User: The target is a winged helix-turn-helix transcriptional regulator from Bacillota.

Target sequence: MRIGTEKRRRKFGEGTEKNRHIELNDTQKRILNFLSDDPNLSAVRLAEQLGISSRNVEKNIKKLKEYGILIRHGSPKNGYWEIVVEN

Starting nanobody, numbered sequentially along the chain: EVQLVESGGGLVQPGGSLRLSCAASGFTISSYVMAWFRQAPGKEREGVSGIYSPSGSTYYADSVKGRFTISSDNAKNTVYLQMNSLRPEDTAVYYCARREVSSSSSGGLSVEFYWGKGTLVTVSS

Co-folded model of the target and the binder:
């Protein structure tokens, strides 16, 4: 998440505040679609499926983890992804 | 009324420990991903850890993995962050957050965070 673009929107009641909507980009949505079908995919396998670099996939996975949408279980090689979109 | 109240911040020496608490009201924490973020002066607010208590699943930023532990007590509607082996670079205001996901009619997916007021952690001798 990019906190630096966040602004306070309330002048009173400075308790709980809300971020602006952070819309997932197309790459992030495609990653989620592939992992929904096969939660065992690695970043390397995702990069092959998406036709982009592994570095680009890892950057987007980092964002999805920060958003609490992706949770890694197990090691980078022998784990799986849990998708959490409930709220 | 949704409220998140952080507590437990303070001044601690490098290598020390602190335990942060986030008391939630107006909603049930087990219905949401709950997270901790932090913001150091002049820097962007960054994710530290998150928990989805129904499954017990947790997330940690690489910079805190192995040192910080997130947990929840659903009966007290409270989220905790145990911070061990603290370093000067951990100095920041720590915010509790409720994560919300929404979808638009056009199929877009959005994330929003509801924030508490924050609690200051200073790691210095």
């Amino acid at each position: 998440m990019r906190i630096g673009t966040e602004k306070r929107r309330r002048k009173f009641g400075e308790g709980t505040e809300k971020n602006r909507h952070i819309e997932l980009n197309d790459t992030q949505k495609r990653i989620l679609n592939f992992l929904s079908d096969d939660p065992n995919l690695s970043a390397v396998r995702l990069a092959e499926q998406l036709g982009i670099s592994s570095r680009n996939v890892e950057k987007n996975i980092k964002k999805l983890k920060e958003y609490g949408i992706l949770i890694r279980h197990g090691s980078p090689k022998n784990g799986y992804w849990e998708i959490v979109v409930e709220n | 009324e949704v409220q998140l109240v952080e507590s437990g911040g303070g001044l601690v020496q490098p290598g020390g420990s602190l335990r942060l608490s986030c008391a939630a009201s107006g909603f049930t924490i087990s219905s949401y991903v709950m997270a901790w973020f932090r913001q150091a002066p002049g820097k962007e607010r960054e994710g530290v850890s998150g928990i989805y208590s129904p499954s017990g699943s947790t997330y940690y930023a690489d910079s805190v993995k192995g040192r910080f532990t997130i947990s929840s007590d659903n009966a007290k509607n409270t989220v905790y962050l145990q911070m061990n082996s603290l370093r000067p670079e951990d100095t920041a205001v720590y915010y509790c957050a409720r994560r919300e996901v929404s979808s638009s009619s056009s199929g877009g997916l959005s994330v929003e965070f509801y924030w508490g007021k924050g609690t200051l952690v200073t790691v210095s001798s």

Every structure and outcome here is a computed prediction, with no assay behind it.

What happens if the binder's Arg99 goes to Trp and Ser110 to His?

Advisor: This mutant is predicted to destabilize the complex severely, so the starting design remains the incumbent. Arg99, in CDR3, lies against the target's Tyr67 and Gly68 and hydrogen-bonds to the backbone of Gly68, Val84 and Glu86. Ser110, in the same loop, only grazes target residues 21 to 23. The mutant cannot be placed reliably, but tryptophan probably cannot reproduce arginine's fan of hydrogen bonds.

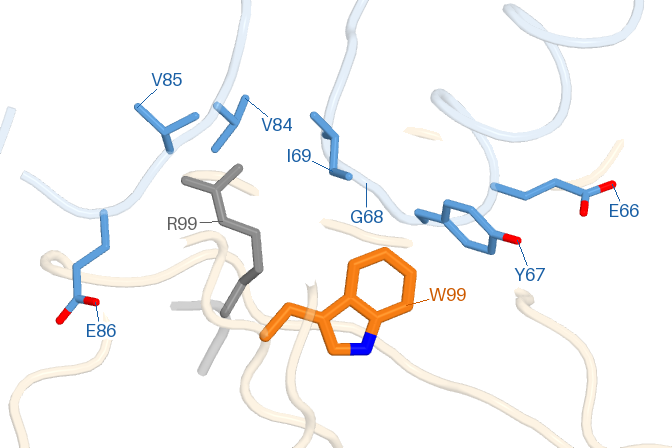
Arg99 to Trp near the target's Tyr67, Gly68, Val84 and Glu86, with the old side chain gray, the new one orange and target residues blue. Here and below, any dashes link polar atoms that lie close in one sampled model; the discussion ignores those that don't recur across predictions.

User: What about Arg99 to Val with Glu100 to Gln?

Advisor: By the model, it is far less likely to bind. Glu100 in CDR3 only brushes the target's Asn87, so it has little contact to lose, whereas valine gives up all of Arg99's side-chain donors. That makes position 99 the likelier cause, though no dependable structure emerges.

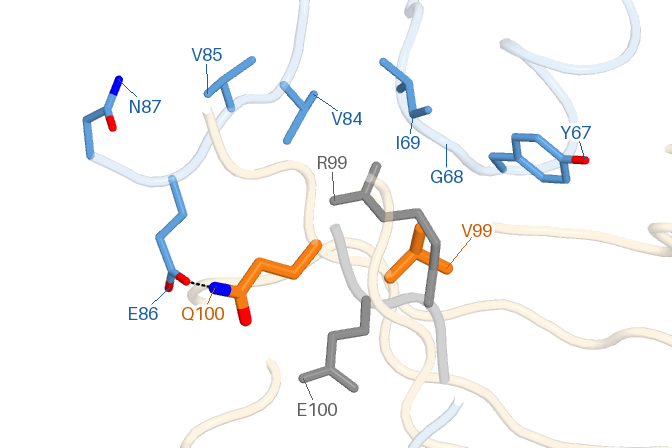
Arg99 to Val and Glu100 to Gln near the target's Gly68, Val84, Glu86 and Asn87.

User: And Arg99 to Tyr with Phe113 to Ser?

Advisor: A large destabilization is predicted, with no trustworthy binding position. In the incumbent, Phe113 of CDR3 pairs its backbone with the target's Asn19 and rests against Tyr67. Serine removes that nonpolar bulk while tyrosine replaces Arg99's several donors with one hydroxyl, and either could be costly.

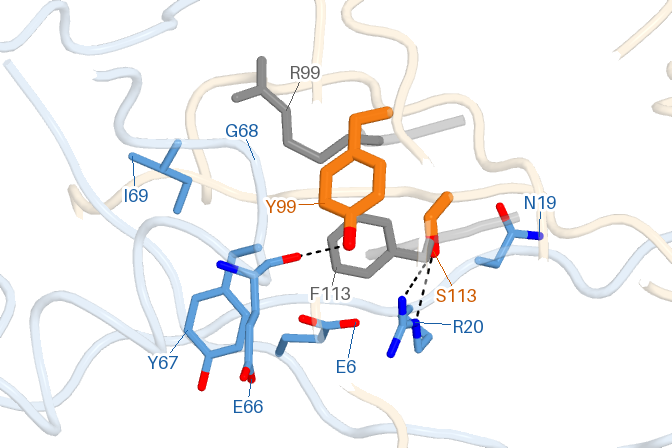
Arg99 to Tyr and Phe113 to Ser near the target's Asn19, Arg20, Tyr67 and Gly68.

User: How about Val111 to Tyr and Phe113 to His?

Advisor: The mutant is much less likely to bind, by the model, and its placement is uncertain. The incumbent's Val111 and Phe113 pair backbones with the target's Ile22 and Asn19, like an added strand, and both side chains meet its Tyr67. Tyrosine may crowd this patch, and histidine may be too polar for it.

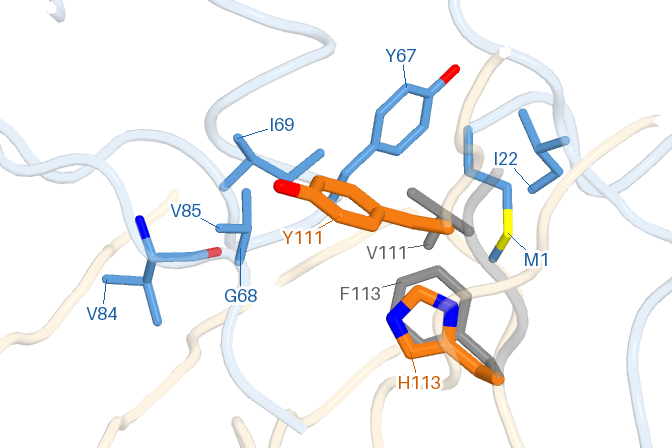
Val111 to Tyr and Phe113 to His, laid onto the incumbent's pose, near the target's Ile22, Tyr67 and Ile69.

User: What do Tyr59 to Arg and Leu109 to Arg do?

Advisor: They are predicted to destabilize the complex. In CDR2, Arg59 keeps tyrosine's contact with the target's Lys65 and Glu66 and adds hydrogen bonds to their backbone. In CDR3, Arg109 keeps leucine's backbone pairing and contact with the target's Leu24 and also reaches Val85. These gains don't explain the result, though putting a charge among nonpolar residues may carry a cost.

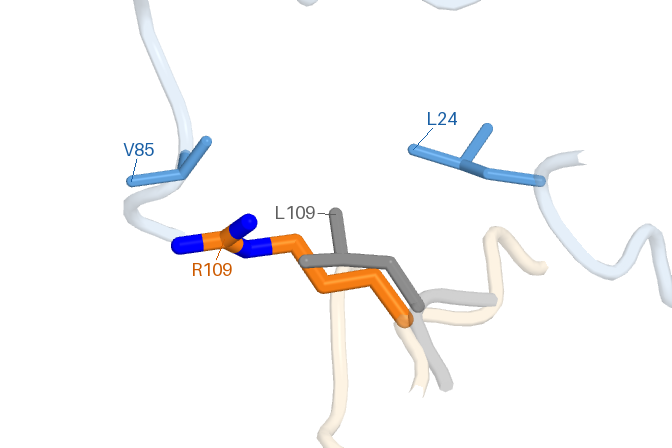
Leu109 to Arg beside the target's Leu24 and Val85.

User: Suppose Tyr32 goes to Lys and Ser57 to Tyr?

Advisor: The model makes this mutant less likely to bind. Ser57 in CDR2 touches the target's Ile71 and hydrogen-bonds to His73 and Glu82. Tyrosine keeps the Ile71 contact but loses both bonds, reaching Gly68 and the backbone of Lys65 instead. In CDR1, Lys32 meets the target's Glu86 where tyrosine met Asn87. The binder shifts, and a new salt bridge from its Asp62 to the target's Lys62 apparently does not compensate.

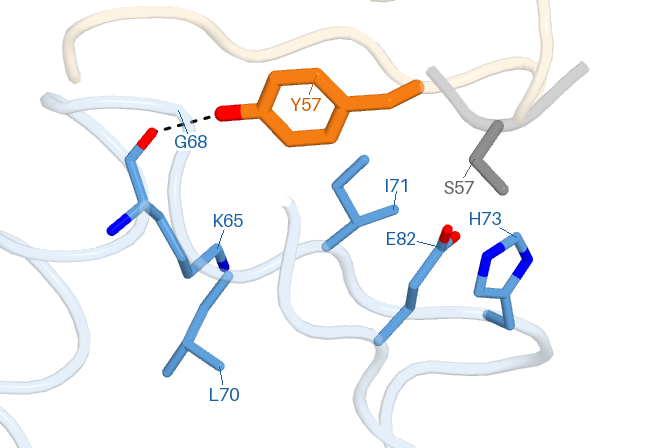
Ser57 to Tyr among the target's Lys65, Gly68, Ile71, His73 and Glu82.

User: What about Tyr52 to His and Glu112 to Trp?

Advisor: Binding becomes far less likely, by the model, which finds no convincing arrangement. Tyr52 in CDR2 normally covers the target's Val84 and Glu86. Glu112 in CDR3 forms a salt bridge with the target's Lys18 and a hydrogen bond with His21. Histidine offers a smaller ring and tryptophan cannot form the salt bridge, so both are plausible causes.

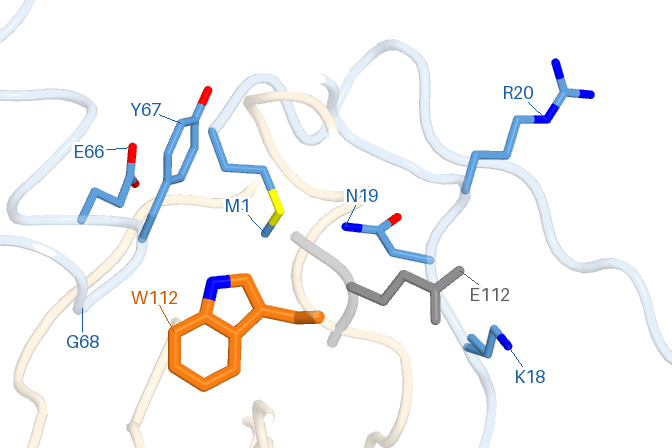
Glu112 to Trp, laid onto the incumbent's pose, near the target's Lys18, Asn19 and Arg20.

User: And Ser57 to Thr with Tyr59 to Phe?

Advisor: The pair is predicted to destabilize the complex. Thr57 still touches the target's Ile71 and bonds to Glu82, but loses His73. Phe59 leaves the target's Lys65 and Glu66 for Gly68 and Ile71, and the binder's Arg99 no longer rests on Gly68. Even one added methyl and one missing hydroxyl seem enough to disturb how CDR2 sits.

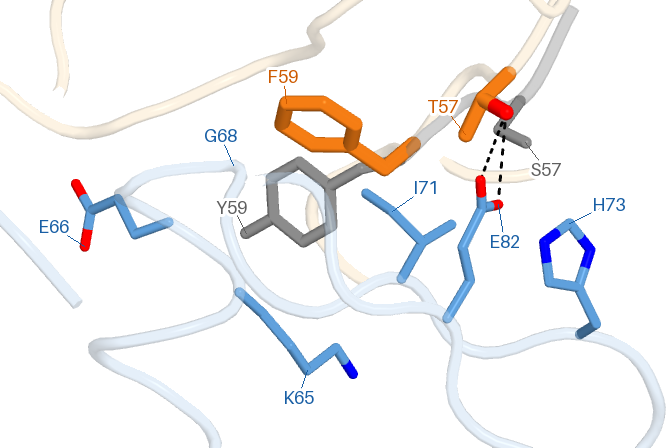
Tyr59 to Phe and Ser57 to Thr near the target's Lys65, Glu66, Ile71, His73 and Glu82.

User: How does Tyr52 to Phe with Arg99 to Asn fare?

Advisor: It is predicted to destabilize the complex greatly. Phe52 keeps the target's Val84 but loses Glu86. In a shifted pose, Asn99 bonds to the backbone of the target's Glu66 and Tyr67 instead of Gly68, Val84 and Glu86. Asparagine can donate hydrogen bonds but appears too short to bridge those two stretches of target.

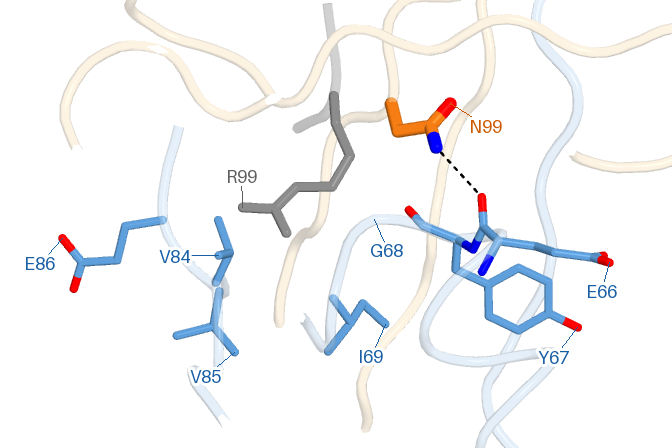
Arg99 to Asn near the target's Glu66, Tyr67, Gly68, Val84 and Glu86.

User: What if Val33 goes to Ala and Glu100 to Trp?

Advisor: That mutant is less likely to bind, by the model. Position 33 in CDR1 makes only glancing contact either way, while Trp100 settles against the target's Glu86 and Asn87. The binder shifts: Tyr32 loses the target's Asn87, Tyr52 loses Glu86, and Arg99 trades its bond to Glu86's backbone for a salt bridge. The new contacts may simply displace better ones.

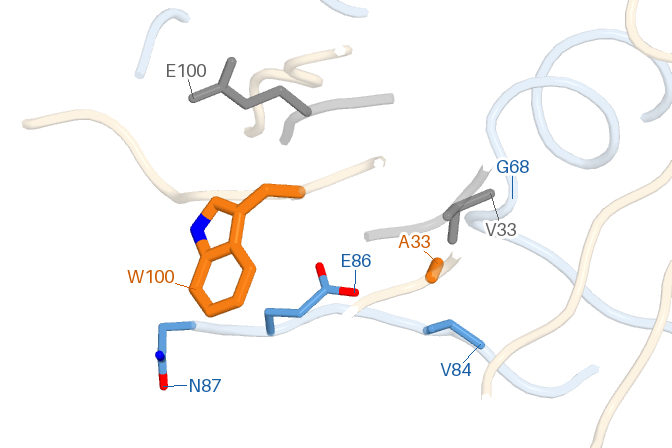
Glu100 to Trp and Val33 to Ala near the target's Gly68, Val84, Glu86 and Asn87.

User: What about Tyr32 to Val and Val101 to Phe?

Advisor: This mutant is predicted to stabilize the complex and becomes the incumbent. Val32 still touches the target's Asn87. In CDR3, Phe101 keeps valine's contact with the target's Val85 and backbone bond to Asn87, and extends to Ile69. As the pose adjusts, the binder's Leu109 gains the target's Lys29, and Phe113 pairs backbones with Arg20. The ring plausibly fills a nonpolar patch better, though the two swaps are not separated.

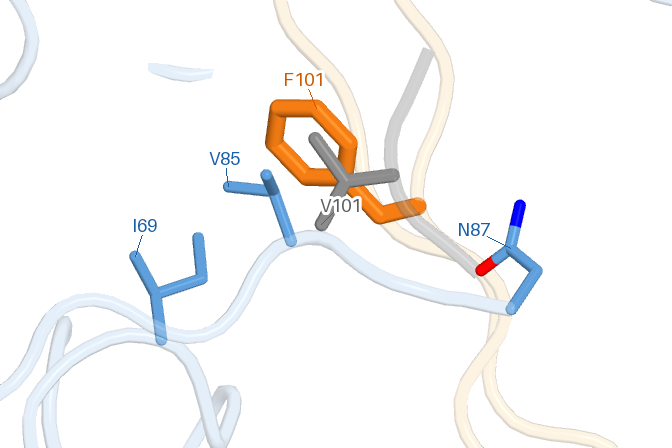
Val101 to Phe beside the target's Ile69, Val85 and Asn87.

User: From there, what do Ser55 to Arg and Phe101 to Ala do?

Advisor: They leave the binder far less likely to bind, by the model. Ser55 in CDR2 only skims the target's Glu82, and arginine makes a salt bridge with it. Ala101, however, loses the target's Ile69 and the Asn87 bond and scarcely reaches Val85, while Leu109 loses Lys29. The lost nonpolar contact probably outweighs the new charge pair.

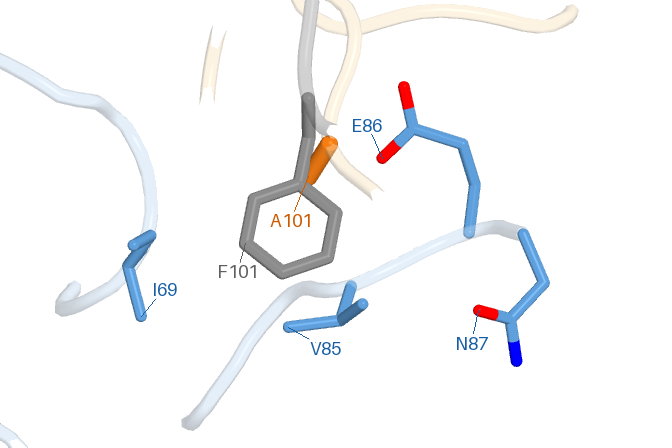
Phe101 to Ala near the target's Ile69, Val85, Glu86 and Asn87.

User: And Phe101 to Val with Leu109 to Ser?

Advisor: The prediction is a strongly destabilized complex. Val101 holds the target's Val85 and Asn87 but falls short of Ile69. Ser109 keeps its backbone pairing with the target's Leu24 but loses side-chain contact with Leu24 and Lys29, and the pose moves. Both backbone bonds survive, which suggests that side-chain bulk matters here.

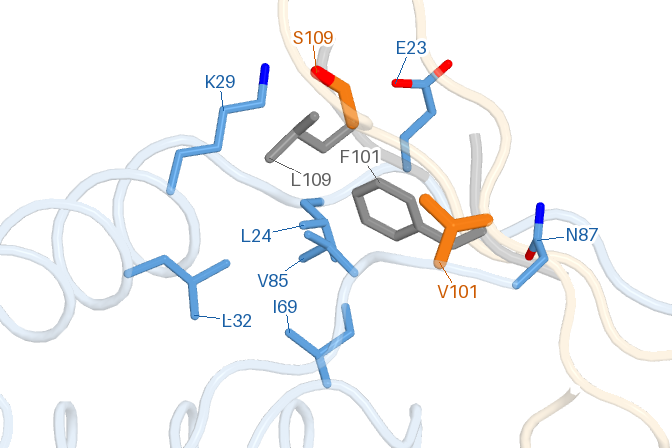
Leu109 to Ser and Phe101 to Val near the target's Leu24, Lys29, Ile69 and Val85.

User: What about Val32 to Thr and Phe113 to Leu?

Advisor: By the model, this mutant is more likely to bind, and it takes over as the incumbent. Thr32 makes only faint contact with the target's Asn87. Leu113 keeps the backbone pairing with the target's Arg20 and contact with Ile22, but gives up Tyr67. The pose shifts, moving framework Arg98 away from the target's Arg10 but bringing Arg45 near its Arg20. The contacts don't clearly explain the gain, and neither swap can be credited alone.

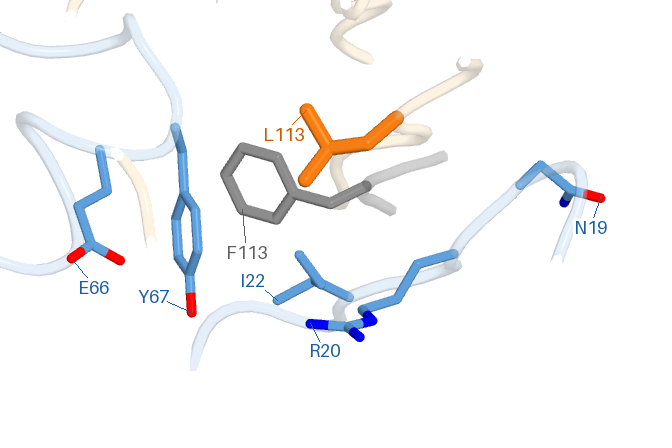
Phe113 to Leu near the target's Asn19, Arg20, Ile22 and Tyr67.

User: How about Ser57 to Leu and Arg99 to Asn?

Advisor: These swaps are predicted to destabilize the complex sharply, leaving no reliable structure. Leucine cannot make Ser57's bonds to the target's His73 and Glu82, and asparagine lacks Arg99's reach, so two polar anchors are probably lost together.

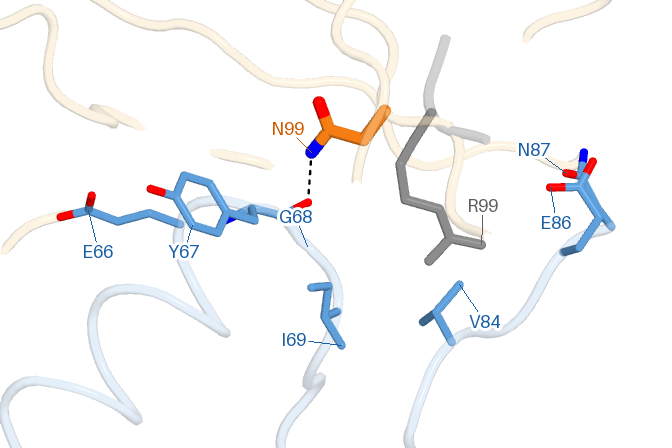
Arg99 to Asn near the target's Tyr67, Gly68, Val84 and Glu86.

User: And Tyr52 to Leu with Ser110 to Pro?

Advisor: The mutant is far less likely to bind, by the model, and finds no credible position. Leucine removes the ring that covers the target's Val84 and Glu86. The incumbent's Ser110 touches the target's Glu23 and lies between two backbone-paired residues, where proline could distort the strand.

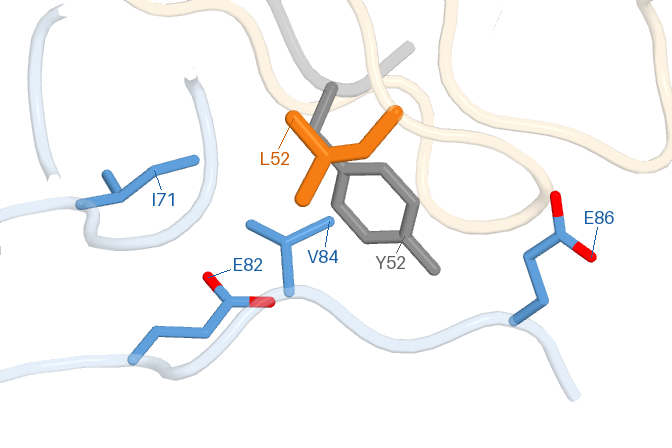
Tyr52 to Leu near the target's Ile71, Glu82, Val84 and Glu86.

User: Which design comes out best overall?

Advisor: The incumbent carrying Tyr32 to Thr, Val101 to Phe and Phe113 to Leu. It is more likely to bind than the start, by the model, and its predicted interface is moderately confident.

Final sequence: EVQLVESGGGLVQPGGSLRLSCAASGFTISSTVMAWFRQAPGKEREGVSGIYSPSGSTYYADSVKGRFTISSDNAKNTVYLQMNSLRPEDTAVYYCARREFSSSSSGGLSVELYWGKGTLVTVSS

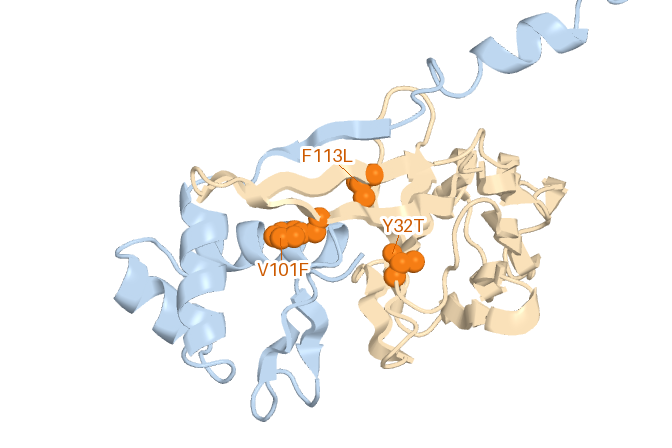
The whole final complex, with the target pale blue, the binder pale orange and the side chains changed from the start as orange spheres.

User: What does this target want from a binder?

Advisor: The predictions favor a CDR3 whose residues 109, 111 and 113 pair backbones with the target's Leu24, Ile22 and Arg20. Nonpolar side chains suit this strand: Leu109, Val111 and Leu113. Glu112 adds hydrogen bonds to the target's Asn19 and His21, and framework Trp115 rests against its Glu17, Lys18 and Arg20.

They also favor a large nonpolar residue at binder position 101, covering the target's Ile69 and Val85, and arginine at 99, bonding to the backbone of the target's Gly68, Val84 and Glu86. In CDR2, they favor Tyr52 over the target's Val84 and Glu86, a small Ser57 bonding to His73 and Glu82, and Tyr59 against Lys65 and Glu66. Binder position 32 tolerates valine or threonine.

They argue against replacing Arg99 or Tyr52, enlarging Ser57, shrinking Phe101, or putting polar side chains at 109 or 113. New salt bridges are no guarantee of better predicted binding. Because every mutant carries two swaps, each preference for a single position remains an inference.